Designing a nanobody against a RelE/ParE family toxin

A tyrosine on one of the target's helices sits amid the site studied here, with greasy side chains, arginines and a short strand for neighbours. The target is a type II toxin-antitoxin system RelE/ParE family toxin from Bacteroidales, possibly just one domain of it, and the binder is a nanobody. All structures and binding effects here are computed, not measured.

Target: MKRYEVIITENAQQDLRDLSNTIIFEYKSPITAIRYLRGIYDEFRWLQSNAESLKIQTSKSFAKFGFNTRRINYKKMAIIYCVVANIVYIKRVIPAGTINVIK

Starting nanobody: EVQLVESGGGLVQAGESLRLSCAASGSIRYPIAIGWYRQPPGKQREGVAAIIFNGATAYAESVKGRFAISKANAKNTVYLQMNSLRPEDTAVYYCKVETLFRDYWGQGTQVTVSS

Structure prediction before any mutation:
Amino acid sequence: MKRYEVIITENAQQDLRDLSNTIIFEYKSPITAIRYLRGIYDEFRWLQSNAESLKIQTSKSFAKFGFNTRRINYKKMAIIYCVVANIVYIKRVIPAGTINVIK
Amino acid sequence: EVQLVESGGGLVQAGESLRLSCAASGSIRYPIAIGWYRQPPGKQREGVAAIIFNGATAYAESVKGRFAISKANAKNTVYLQMNSLRPEDTAVYYCKVETLFRDYWGQGTQVTVSS
């Protein structure tokens, strides 16, 4: 069984910080933010063994994220990643509804 | 590899204060939260206080206003200031670091509050 190393890019780390701040503002609950982050990290762990089981996105809206990007969702968030050899690069963690409008 | 070492526990009287320290050796990659848990005698382990990686703090209701969690980033150290201690706060206190890949636990430090 192939194993992948997961690397969270600086942009994705900033996305996670932004998400946490937003959850705390909306829900007034740091515990809710912790639970949300745990769920996202569970998806990252799933990618350690399953990163290439999801198809490469062919939509034009994904071109801005680079070549051969893939998506996995967690609640309202899209986790956008690519695979290079045995490494998963987490490119972005953004609200799924914003994929078409962000740069 | 991350190792966590707690210190600062002891025996105190009700109303007094203690400060617990949790020093982490090594580099913490992709943290979620760093926090304190406690296990009172004969009871299940429970969460006490946490810092999320973005700096926000959370507290158990039973300790709000009495305990304060803080972090010294340069020393990779997390503190728990425990004020107005009560006998009900008697427990083994554990530091936990939760990350993407694994959780790390300290060995625990005993806090005993006499009435």

Residues are numbered sequentially along each chain, not by an antibody scheme. Every swap is made in the nanobody, and each variant is compared with the reference, the best design so far.

A56S adds a hydroxyl to a CDR2 alanine that only grazes the target's Ile24. The result is a large predicted loss, and the variant cannot be placed reliably on the target. So faint a contact does not explain the drop.

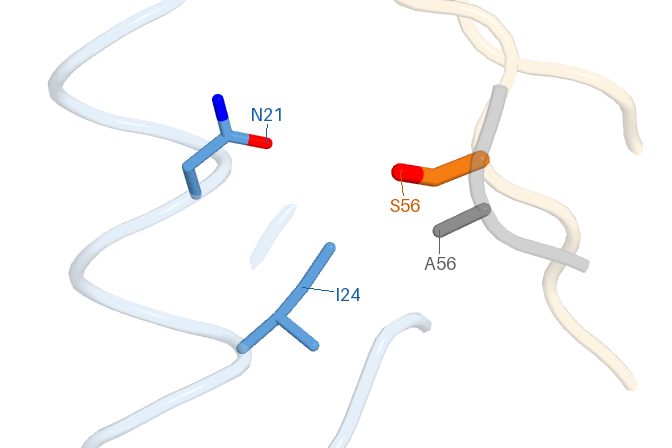
A56S beside the target's Asn21 and Ile24, with the old side chain gray, the new one orange and target residues blue. Only one of the repeated predictions is pictured each time, with dashes for its possible hydrogen bonds; the text goes by what most predictions agree on, which may be fewer bonds.

E98T replaces a CDR3 glutamate that lies against the target's Arg38 and forms a salt bridge with it. This variant is predicted to bind worse, and its position is uncertain. Threonine is short and neutral, so it presumably cannot keep the pairing.

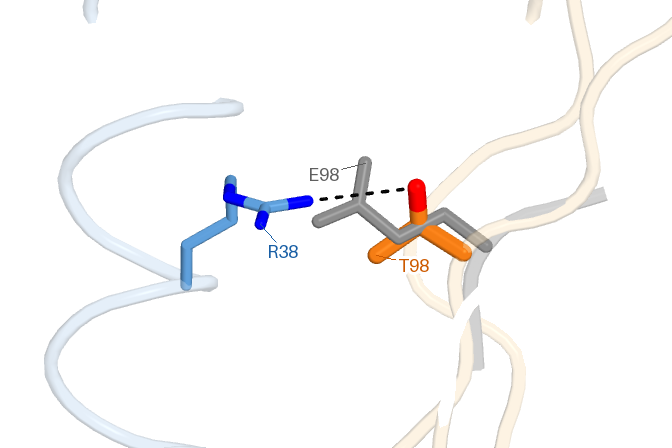
E98T with the target's Arg38.

Y30S/N54D/E98D changes all three loops. In CDR1, Tyr30 rests on the target's Ile8 and Tyr41 and hydrogen bonds to the Ile8 backbone. The binder's Asn54 hydrogen bonds to the target's Asn21, while Glu98 holds the salt bridge. Together the swaps are expected to reduce affinity sharply. No dependable model emerges, and the blame cannot be divided.

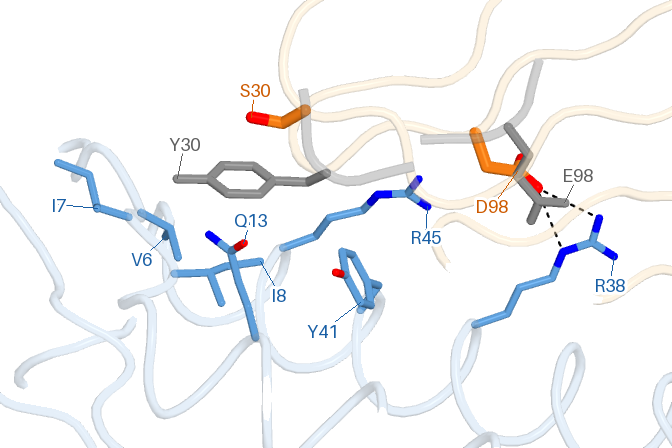
Y30S and E98D near the target's Ile8, Arg38 and Tyr41.

Y30H alone puts a smaller polar ring against the target's Ile8 and Tyr41. It is predicted to destabilize the complex severely, leaving the binding mode unresolved. Histidine can form hydrogen bonds, but probably falls short of the backbone that tyrosine reaches.

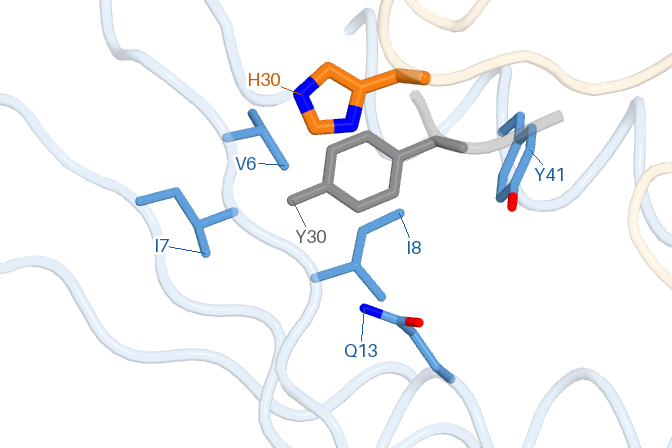
Y30H among the target's Ile8, Gln13 and Tyr41.

A33R/A56F/F101L enlarges two alanines that skim the target's Ile34 and Ile24, respectively, and trims a CDR3 phenylalanine that leans on its Gln48. A large predicted loss follows, with no clear docking. Crowding where the alanines sat is plausible, though no swap is isolated.

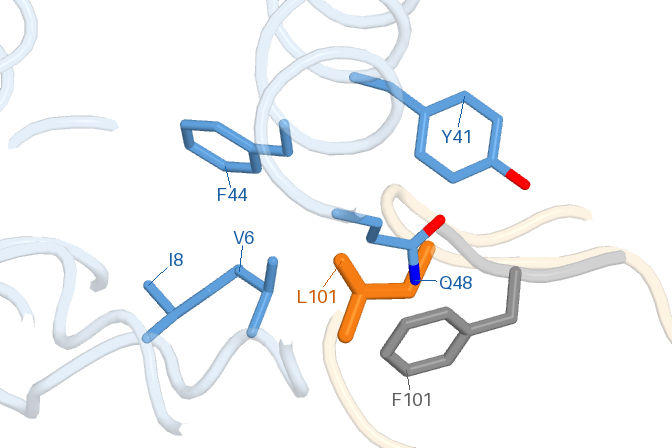
F101L near the target's Val6, Phe44 and Gln48.

Y30M/I52M/F101L alters the binder's contacts with the target's Ile8 and Tyr41, its Ile34 and its Gln48, in that order. The set is expected to hurt badly and yields no trustworthy placement. Methionine cannot reproduce the Tyr30 hydrogen bond, but the other swaps may contribute too.

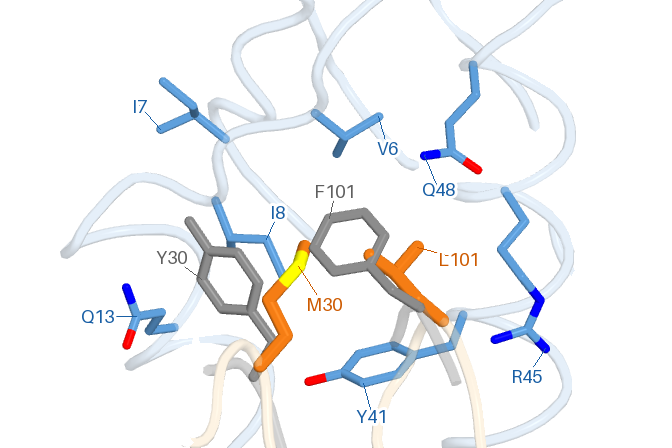
Y30M and F101L with the target's Ile8, Tyr41 and Gln48.

E98D shortens the partner of the target's Arg38 by one carbon and keeps its charge. The variant is predicted to bind worse, without a settled orientation. Taken with E98T, this suggests that the salt bridge needs reach as well as charge.

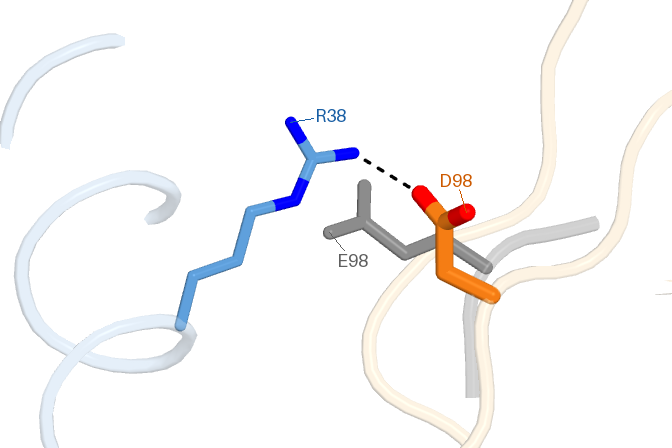
E98D with the target's Arg38.

N54S shrinks the CDR2 residue that hydrogen bonds to the target's Asn21. This is a predicted gain, and the variant becomes the reference. Ser54 bonds to the target's Ser20 instead, and the binder's Ala58 picks up contact with the target's Ile31. A smaller polar group may let the loop settle more comfortably against the helix.

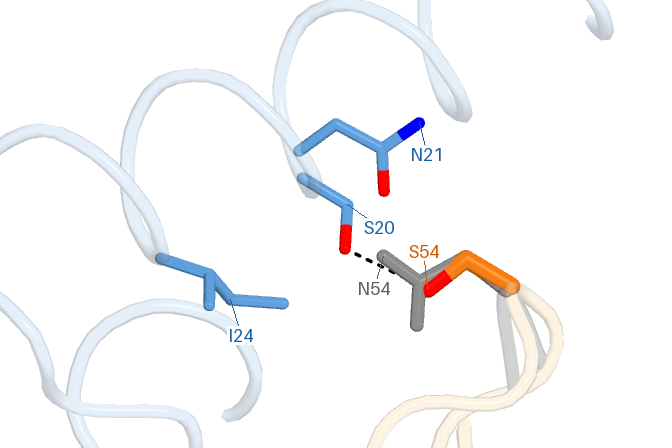
N54S beside the target's Ser20, Asn21 and Ile24.

Y30F removes just the hydroxyl from Tyr30, which in the new reference still lies on the target's Ile8 and bonds to its backbone. The swap is expected to reduce affinity greatly, and the modelled complex is unreliable. Since the ring survives, the hydroxyl's hydrogen bond is the likeliest missing piece.

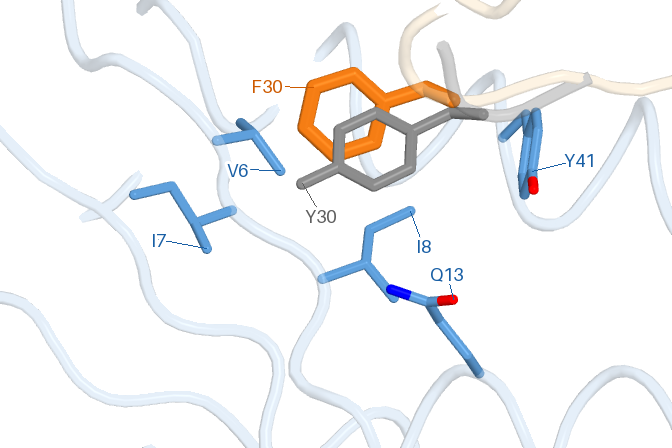
Y30F near the target's Ile7, Ile8 and Tyr41.

L100Y enlarges a CDR3 leucine that nestles against the target's Tyr41 and Phe44 while its backbone bonds to the target's Arg45. The predicted loss is large, with no convincing fit. A long, rigid, polar-tipped ring may not suit a greasy space that accommodates leucine.

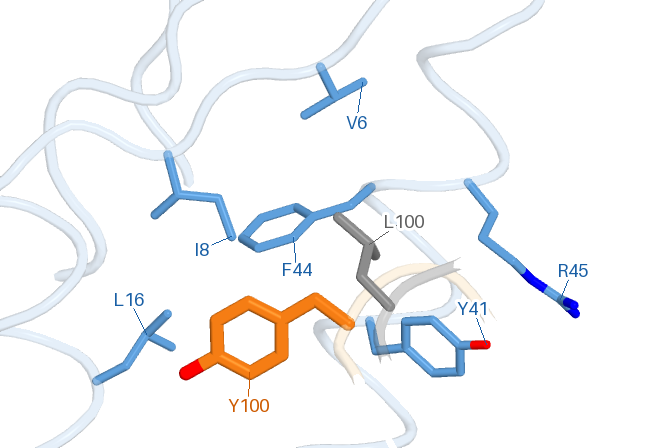
L100Y among the target's Tyr41, Phe44 and Arg45.

S54R trades the serine bonded to the target's Ser20 for a long cation. It is predicted to bind much worse, and where it would sit is unclear. Arginine may be too bulky here, and the target's nearby Arg17 could repel it.

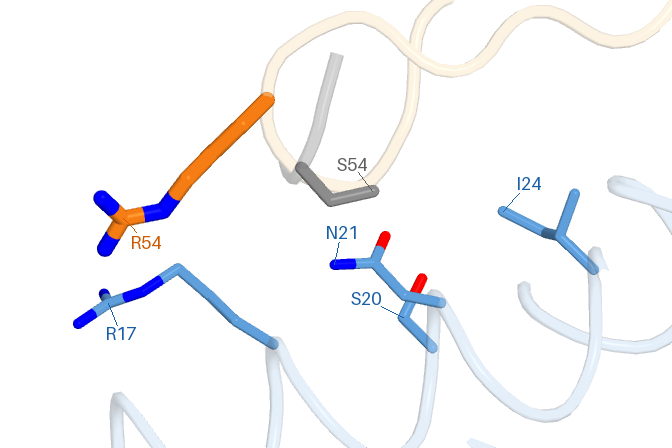
S54R by the target's Arg17, Ser20 and Asn21.

Y30K offers a flexible amine in place of the tyrosine anchored on the target's Ile8. This is expected to hurt considerably, and no firm arrangement is found. Lysine can donate a hydrogen bond, but probably lacks the flat, rigid support that holds tyrosine's hydroxyl in position.

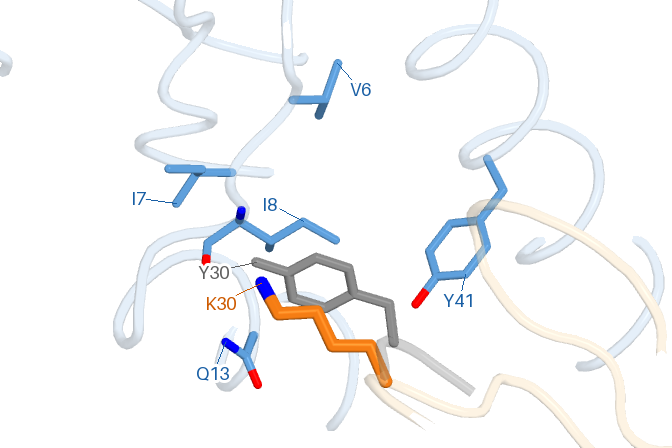
Y30K near the target's Ile8, Gln13 and Tyr41.

F53M replaces a CDR2 ring that presses on the target's Leu16, Arg17 and Leu37. The swap is predicted to stabilize the complex and is carried forward. Met53 keeps the leucines and lets go of Arg17. In CDR1, Tyr30 now meets the target's Gln13, Ile32 reaches its Leu37, and the Pro31 backbone bonds to its Tyr41, while Ala58 in CDR2 loses the target's Ile31. A flexible hydrophobic chain may fit between the helices more easily, letting CDR1 draw closer.

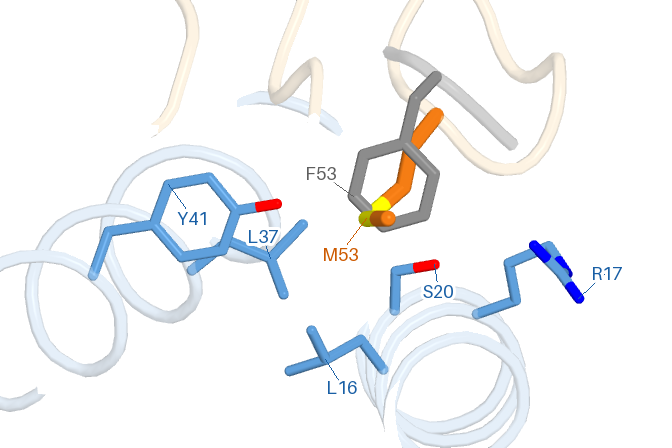
F53M with the target's Leu16, Arg17 and Leu37.

P31Y changes the proline whose backbone has just gained that bond to the target's Tyr41. Predicted binding is essentially unchanged, so the reference stays. Tyr31 only brushes Tyr41 and the bond is gone, which suggests that neither it nor the proline ring is essential.

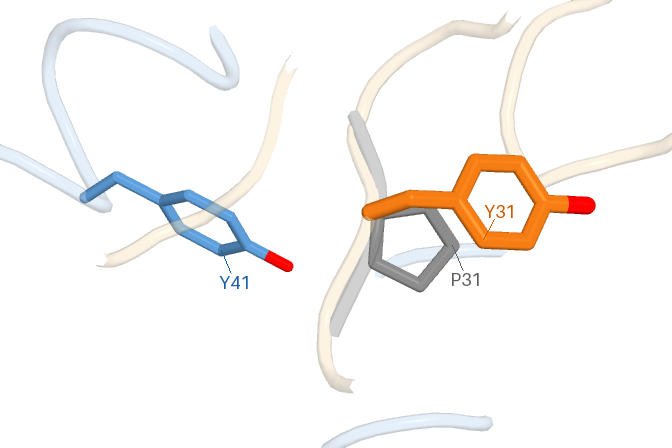
P31Y beside the target's Tyr41.

I32V takes one carbon from a residue lodged against the target's Leu37, Arg38 and Tyr41. That is a large predicted loss, and the nanobody has no well-defined position. Valine is probably too short to fill the space.

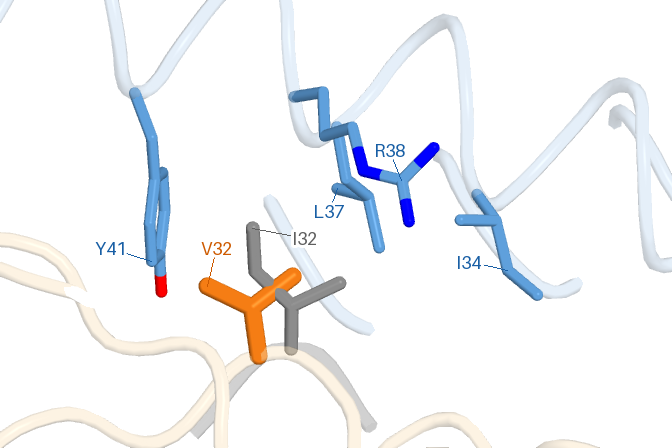
I32V among the target's Leu37, Arg38 and Tyr41.

S54R returns, now on the reference carrying Met53, where Ser54 bonds to the target's Asn21. Again it is predicted to destabilize the complex strongly, with no credible docking. The repeat supports the idea that bulk or positive charge is unwelcome here.

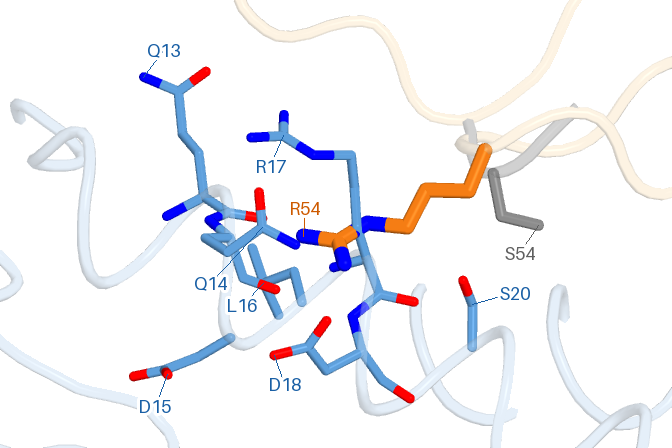
S54R near the target's Leu16, Arg17 and Ser20.

I32L/T57K/F101R reshapes the residue against the target's Leu37, Arg38 and Tyr41 and adds positive charges at the margins, where Thr57 grazes the target's Pro30 and Phe101 now only skims its Val6 and Gln48. The combination is expected to enhance affinity and becomes the reference. Leu32 keeps the same partners, Lys57 stays peripheral, and Arg101 finds no lasting contact. The binder's Arg29 gains a salt bridge to the target's Glu5, and its Thr99 backbone bonds to the target's Arg45. The Pro31 bond is lost, as is the packing of Ile52 on the target's Ile24 and of Glu98 on its Arg38, though that salt bridge remains. The loops may have shifted slightly, but no single swap can take the credit.

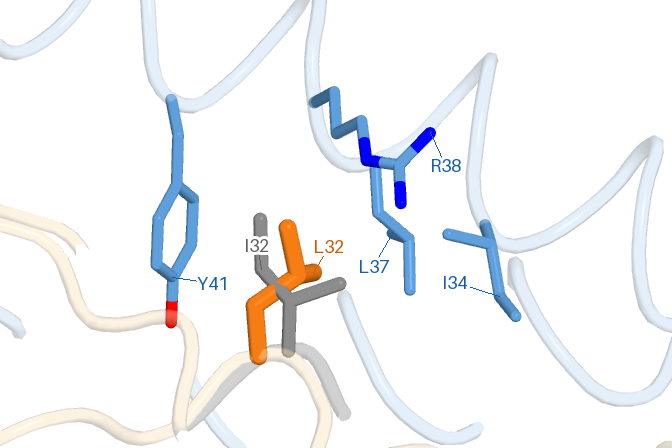
I32L with the target's Leu37, Arg38 and Tyr41.

The best design overall therefore carries I32L/F53M/N54S/T57K/F101R. It is predicted to bind far better than the start, although its modelled interface is only moderately certain.

Final nanobody: EVQLVESGGGLVQAGESLRLSCAASGSIRYPLAIGWYRQPPGKQREGVAAIIMSGAKAYAESVKGRFAISKANAKNTVYLQMNSLRPEDTAVYYCKVETLRRDYWGQGTQVTVSS

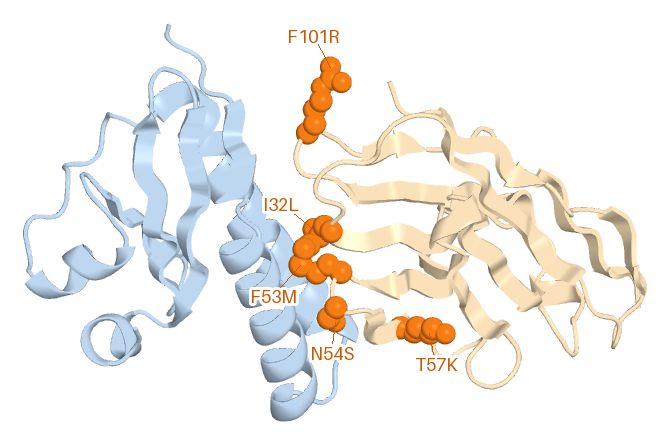
The final complex, with the target pale blue, the binder pale orange and the side chains that differ from the start as orange spheres.

The predictions favor a binder that surrounds the target's Tyr41 with well-fitted hydrophobic side chains. That means leucine or isoleucine at binder position 32, leucine at 100 reaching the target's Val6 and Phe44, and methionine at 53 against its Leu16 and Leu37. The binder's Ile52 and Ala58 extend the surface over the target's Ile34 and Pro30.

They also favor precise polar anchors: tyrosine at binder position 30 for the backbone of the target's Ile8, glutamate at 98 for its Arg38, and a small neutral serine at 54 for its Ser20 and Asn21. The Arg29 salt bridge and the CDR3 backbone bonds to the target's Arg45 complete the modelled interface. The binder's Lys96 remains near the like charge of the target's Arg38, a possible cost that no variant tests.

The changes to avoid, by these predictions, are replacing Tyr30, shortening the binder's side chains at 32 or 98, and introducing tyrosine at 100, arginine at 54 or serine at 56. Binder position 31 appears more forgiving, as do 57 and 101, though those two are accepted only as part of a combination.